Side-chain changes in a minibinder against a glycosyltransferase

The target is a glycosyltransferase family 2 protein from Eubacteriales, possibly a single domain of it.

Target sequence: MKPLISVIVPIYKVEKYLAICVDSLLRQSYGNLEVILVDDGSPDECPAICDKYQNKDNRIKVIHKKNGGLSDARNVGLDIAQGEYVAFVDSDDFVDEDYIYKLYNALQQNRTSIAVCGSNMCDSG

Starting binder sequence: VARRFASPSIELADGSLWSALIPRRLLTGPEEGEPVRIAFIDPDTGAVTRVVATIYLPDDDPDTLYFFDENGNPLAAIRSEDRR

Predicted complex (target, then binder):
Amino acid sequence: MKPLISVIVPIYKVEKYLAICVDSLLRQSYGNLEVILVDDGSPDECPAICDKYQNKDNRIKVIHKKNGGLSDARNVGLDIAQGEYVAFVDSDDFVDEDYIYKLYNALQQNRTSIAVCGSNMCDSG
Amino acid sequence: VARRFASPSIELADGSLWSALIPRRLLTGPEEGEPVRIAFIDPDTGAVTRVVATIYLPDDDPDTLYFFDENGNPLAAIRSEDRR
Repeated sequence: MKPLISVIVPIYKVEKYLAICVDSLLRQSYGNLEVILVDDGSPDECPAICDKYQNKDNRIKVIHKKNGGLSDARNVGLDIAQGEYVAFVDSDDFVDEDYIYKLYNALQQNRTSIAVCGSNMCDSG
Repeated sequence: VARRFASPSIELADGSLWSALIPRRLLTGPEEGEPVRIAFIDPDTGAVTRVVATIYLPDDDPDTLYFFDENGNPLAAIRSEDRR
């Protein structure tokens, strides 16, 4: 039994990277996801890109909001999240196909509340 | 109105930032003294490199969830902002 996991992606001025990010989330081997794209009033092509993804995959949820900063965008996504677990992924990054599975498997095998990865990753949102 | 702690990562005491999978209920605030166990994984292999036992203790910073060892030393934090 695989619980629903919410992946929250705050988005502002990342039109060159957004599709790569979202594609990596839709390719996850862990399939029971909701991917919440929070457009923080982006002035570029991001709003249109979000809408296209929502039409392509029913796991995508899109929220368009007035610019208020990425922390506000993350909170907006969290307010609508329905998953038992939550992950935040930066819109200018991408993740391996088994990223969510690795984290979830670690929770189950070790009976932990939280799983974390990657002090070796130089990416920070 | 419930507070929500939304953060891109968990910050450890050494200042390092880690991507996390977190129960949604913990982001609304755990109970004081609640045990929280954290598994650290190698992002390339998925192997667990360590498991850390922490407890949640409230702090004066309303925008951050702090997790402490049994001696009260800070081990991990989840920073968040109140919703407007």

All structures and effects on binding described here come from computation, not measurement.

1. Mutant L21→T/A39→D — predicted effect: strongly unfavorable for binding. In the starting binder, L21 sits among target I5, Y85, L103, Y104 and L107, while A39, on another strand, touches target T112 and pairs its backbone with I114 and V116. The mutant has no reliable modelled pose. Lost hydrophobic contact or a crowded charge could each be responsible.

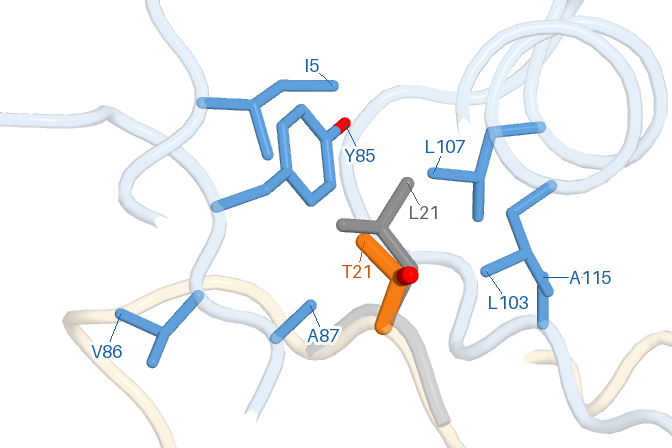
L21→T near target I5, Y85, L103 and L107, with the old side chain gray, the new one orange and target residues blue. Each close-up shows one of several predicted models, with close polar atoms joined by dashes; some don't hold up in repeat predictions, and the text doesn't count them.

2. Predicted affinity following A39→G/I41→R, with the running best as reference, is maintained. Glycine keeps the backbone pairing but loses target T112. Arginine, on the same strand, trades target K102 and L103 for A106 and M121 while retaining C117. Gains and losses may cancel, and the starting design stays.

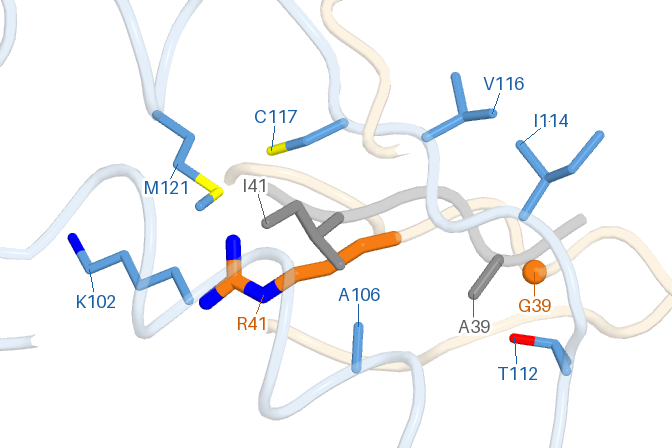
A39→G/I41→R near target K102, A106, T112, V116 and M121.

3. The computed effect of L21→I/L27→K on binding is severely detrimental, and no dependable pose emerges. Binder L27, in a helix, normally rests against target L78, V86 and F88, an unpromising place for lysine's charge. Isoleucine branches nearer the backbone than leucine and may fit position 21 poorly, but the changes cannot be separated.

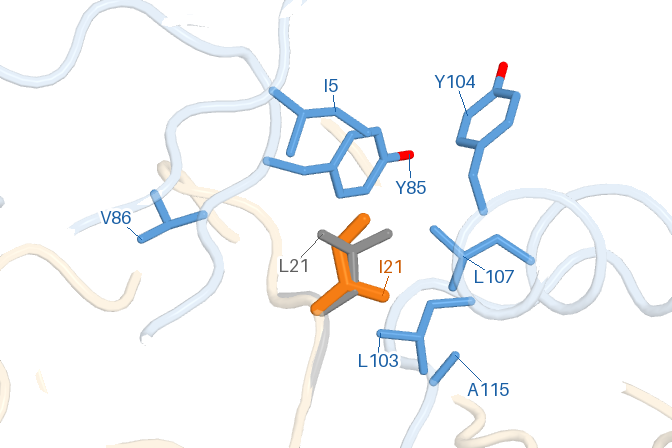
L21→I near target I5, Y85, L103 and L107.

4. Mutant I41→K — predicted effect: favorable for binding. Lysine keeps the backbone hydrogen bond to target V116 and the contact with C117, but leaves K102 and L103. Elsewhere, binder S19 gains a hydrogen bond to target Y99, and binder R24 one to the backbone of target A81. The benefit may be indirect, since lysine adds no contact itself. This mutant becomes the running best.

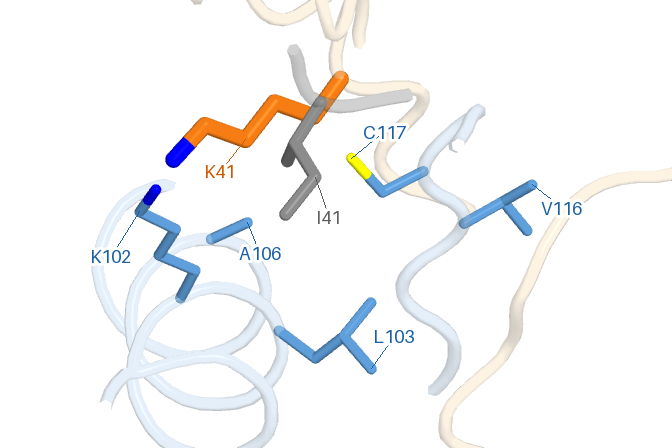
I41→K near target K102, L103, V116 and C117.

5. Predicted affinity following A6→G/E81→D increases over the running best. Binder A6 lies against target R74, N75 and F88, whereas G6 makes a backbone hydrogen bond to N75, perhaps helped by glycine's flexibility. In another binder loop, E81 has no lasting contact, but the backbone of D81 bonds to target S71. Neither change can be credited alone, and both are carried forward.

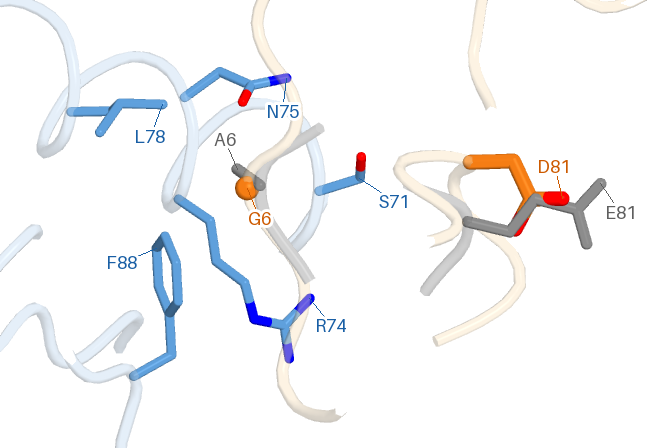
A6→G/E81→D near target S71, R74, N75 and F88.

6. The modelled effect of S19→F on binding is detrimental. Either residue at this strand position touches target Y99 and pairs its backbone with C117, but only serine hydrogen-bonds to Y99. The ring apparently does not make up for the missing hydroxyl, and serine stays.

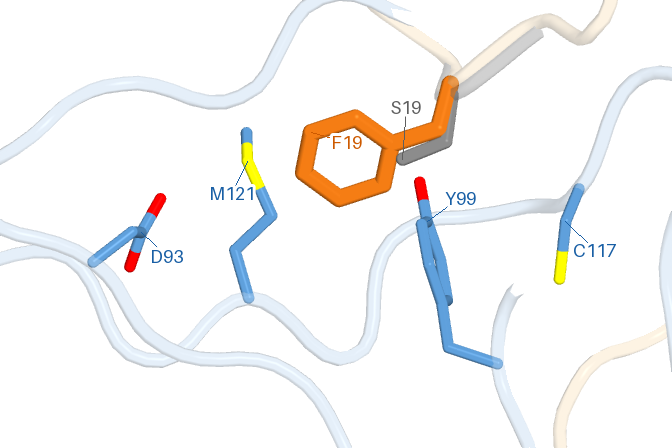
S19→F near target D93, Y99, C117 and M121.

7. Mutant R4→Y — predicted effect: unfavorable for binding. Binder R4 reaches from a loop to lie against target N75 and form a salt bridge with D79. Uncharged tyrosine finds no stable partner, and binder G6 and S80 also lose their hydrogen bonds to N75. The salt bridge probably helps hold this loop in place.

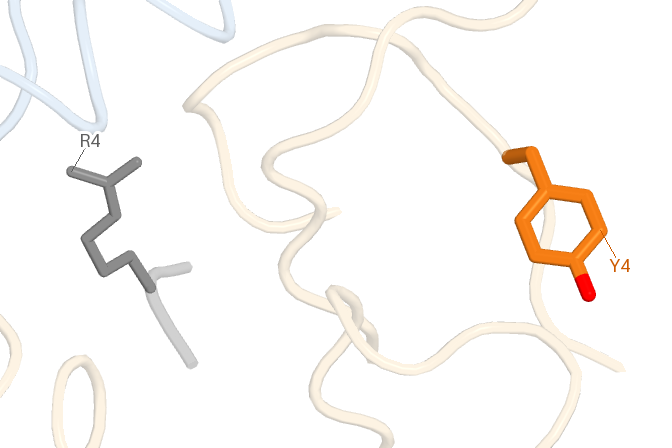
R4→Y, with the old binder laid onto the new pose and no target residue near enough to draw.

8. Predicted affinity following I38→Y falls sharply relative to the running best. Isoleucine on this strand contacts target I114, and tyrosine reaches V116 as well. Meanwhile, binder S80 and D81 lose hydrogen bonds to target N75 and S71. The larger ring may disturb the fit, although the contacts do not readily explain so large a drop.

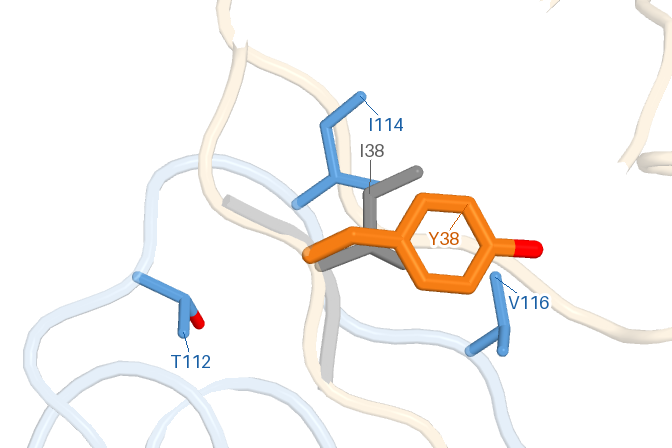
I38→Y near target T112, I114 and V116.

9. The computed effect of R37→V/V48→Y on binding is neutral. Valine at 37 loses arginine's hydrogen bond to the backbone of target R111, but keeps the T112 contact and the strand pairing with S113 and I114. At 48, on the next binder strand, tyrosine touches target A106 instead of N110. Both positions seem tolerant, and neither change is kept.

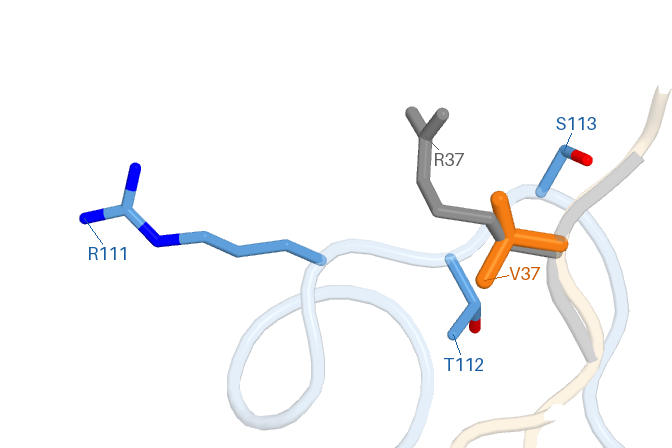
R37→V near target R111, T112 and S113.

10. Mutant L21→Q/A39→S — predicted effect: strongly unfavorable for binding. Glutamine still meets target I5 and L103 but loses Y85, Y104 and L107. Serine adds hydrogen bonds to target T112 and the backbone of A106. Backbone pairing survives at both positions, so the cost plausibly comes from polar groups in tightly enclosed sites, in unknown shares.

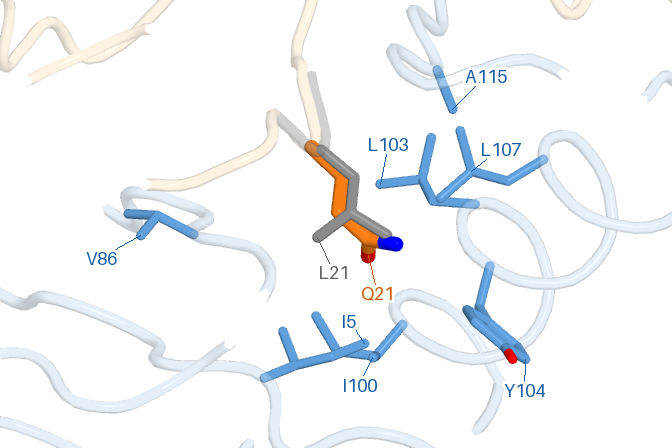
L21→Q near target I5, L103, Y104 and L107.

11. Predicted affinity following R4→F drops far below that of the running best. Like tyrosine, phenylalanine loses target N75 and the salt bridge with D79, and binder G6 again lets go of N75. Both results suggest that an aromatic ring cannot replace the positive charge, though they leave unclear why phenylalanine costs more.

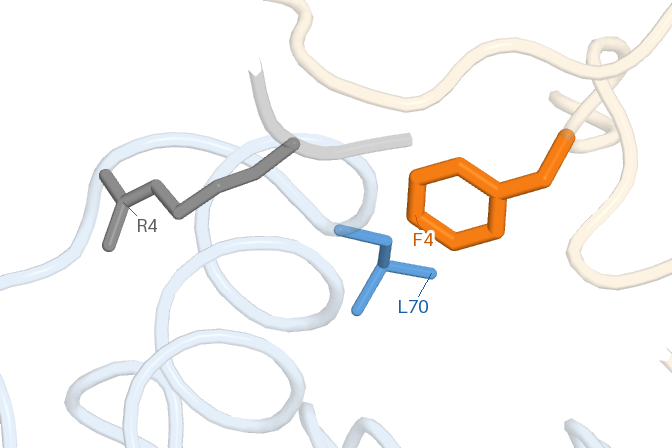
R4→F with target L70, the old binder laid onto the new pose.

12. The modelled effect of I38→N/A39→L on binding is severely detrimental, leaving no trustworthy pose. Asparagine replaces a nonpolar contact with target I114 by a polar amide. Leucine needs more room than the alanine now nestled against target A106, N110 and T112. Either could disrupt the strand pairing.

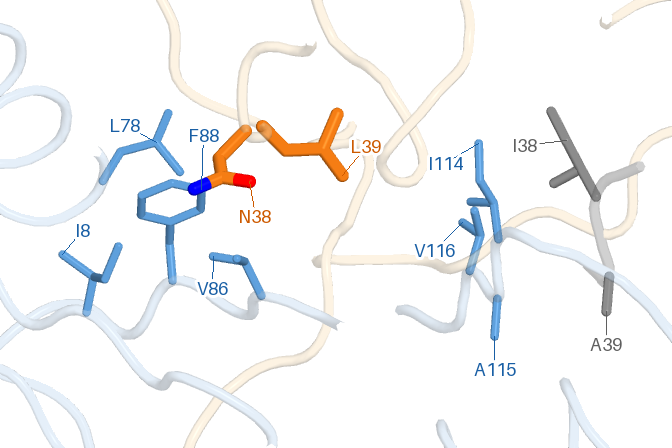
I38→N/A39→L near target F88, I114 and V116, with the mutant laid onto the earlier design's pose.

13. Mutant D81→N — predicted effect: neutral for binding. The backbone hydrogen bond from binder D81 to target S71 gives way to a glancing contact. Neither that bond nor the negative charge appears essential, and D81 remains in the running best.

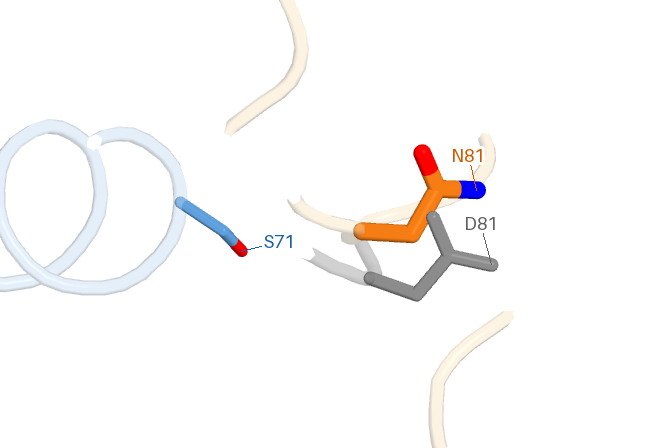
D81→N near target S71.

14. Predicted affinity following R4→E/I22→V decreases steeply against the running best. Valine preserves isoleucine's contact with target I114 and its backbone pairing with V86. Glutamate, which target D79 should repel, makes no lasting contact, and binder G6 and P8 lose target N75 and R74. Given the other results at position 4, charge reversal is the likelier cause, though it is not isolated.

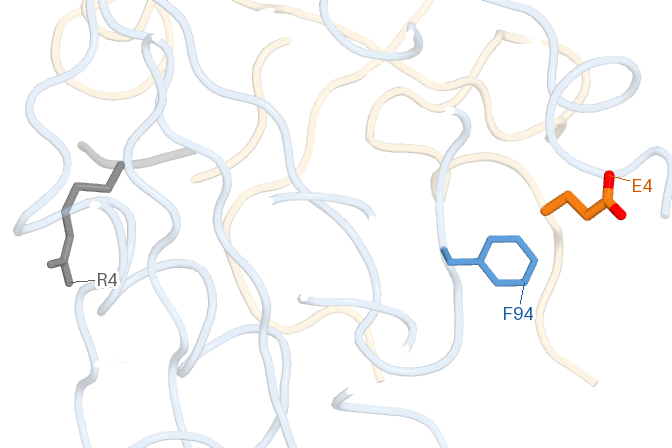
R4→E with target F94, the old binder laid onto the new pose.

15. The computed effect of F40→M/D82→T on binding is favorable. Methionine keeps phenylalanine's contact with target V116, and along the same strand binder V36, I38 and A39 gain contacts with target I114, V116 and A115, respectively. Loop residue T82 makes a backbone hydrogen bond to target S71, which D82 only touches, while D81 loses its own. A flexible methionine may let the strand settle closer, but either change could account for the gain. Both enter the running best.

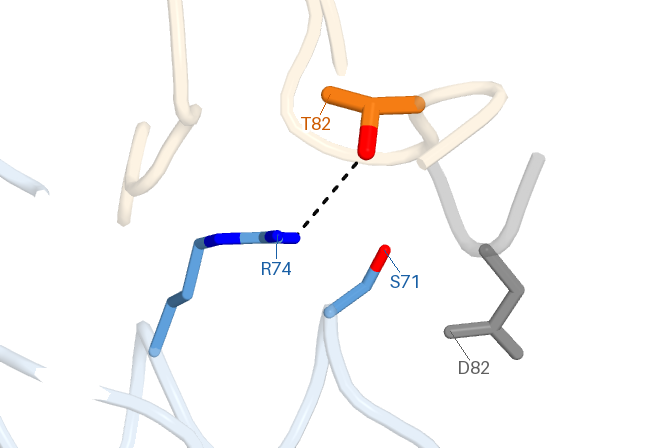
D82→T near target S71 and R74, with the old binder laid onto the new pose.

16. Mutant A39→S/K41→I — predicted effect: strongly unfavorable for binding. Serine again hydrogen-bonds to target T112 and the backbone of A106, and isoleucine regains K102 and L103. Farther away, binder R4 and G6 lose contacts with target N75. Undoing the helpful I41→K probably contributes, and serine's new bonds may not repay the burial of its hydroxyl. Neither change is kept.

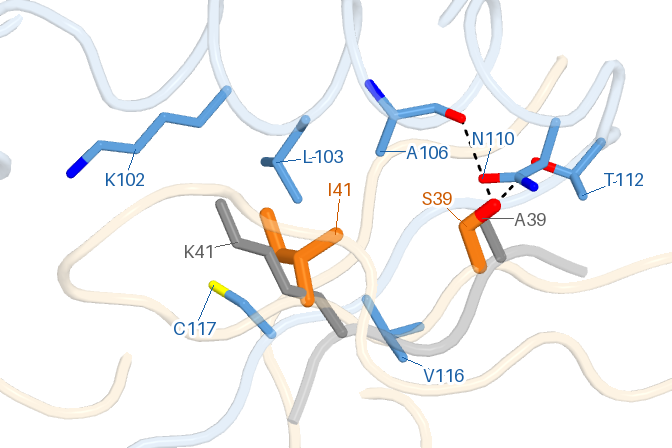
A39→S/K41→I near target K102, L103, A106 and T112.

The best design overall is mutant 15, which carries A6→G/F40→M/I41→K/E81→D/D82→T. It has a confidently modelled interface and is predicted to bind far better than the starting design.

Final binder sequence: VARRFGSPSIELADGSLWSALIPRRLLTGPEEGEPVRIAMKDPDTGAVTRVVATIYLPDDDPDTLYFFDENGNPLAAIRSDTRR

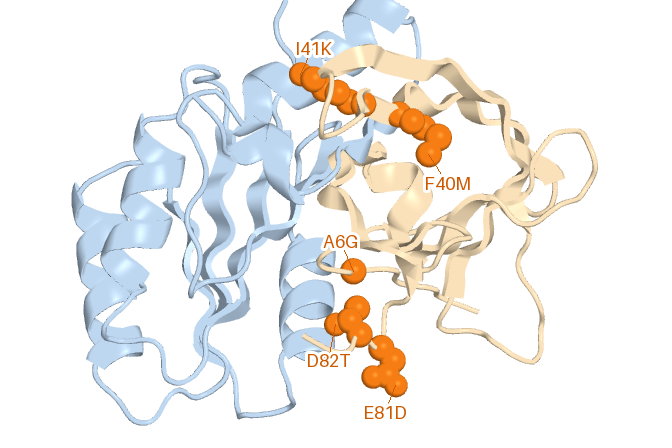
The final complex, with the target pale blue, the binder pale orange and side chains that differ from the start as orange spheres.

The predictions favor a binder whose strands pair with the target's backbone, through binder residues 19, 21, 22, 37, 39 and 41, chiefly along target S113 to C117. Hydrophobic side chains accompany this pairing: binder L21 in the pocket of target I5, Y85, L103, Y104 and L107, binder L27 against target L78, V86 and F88, and binder I38 against target I114 and V116. Binder position 39 appears to suit a small, nonpolar residue. The evidence at 21, 27 and 39 comes only from paired changes.

Around this core, the models prefer binder R4 for its salt bridge with target D79, binder S19 for its hydrogen bond to target Y99, and lysine over isoleucine at binder position 41. Binder G6 with D81, and M40 with T82, are favored as pairs, while positions 37, 48 and 81 seem to allow variation. The predictions argue against aromatic residues at binder positions 4, 19 and 38 and, less directly, against a negative charge at 4, polar or charged groups at 21, 27, 38 and 39, and bulk at 39. Added contacts alone are a poor guide, since several mutants gain them and are still predicted to bind much more weakly.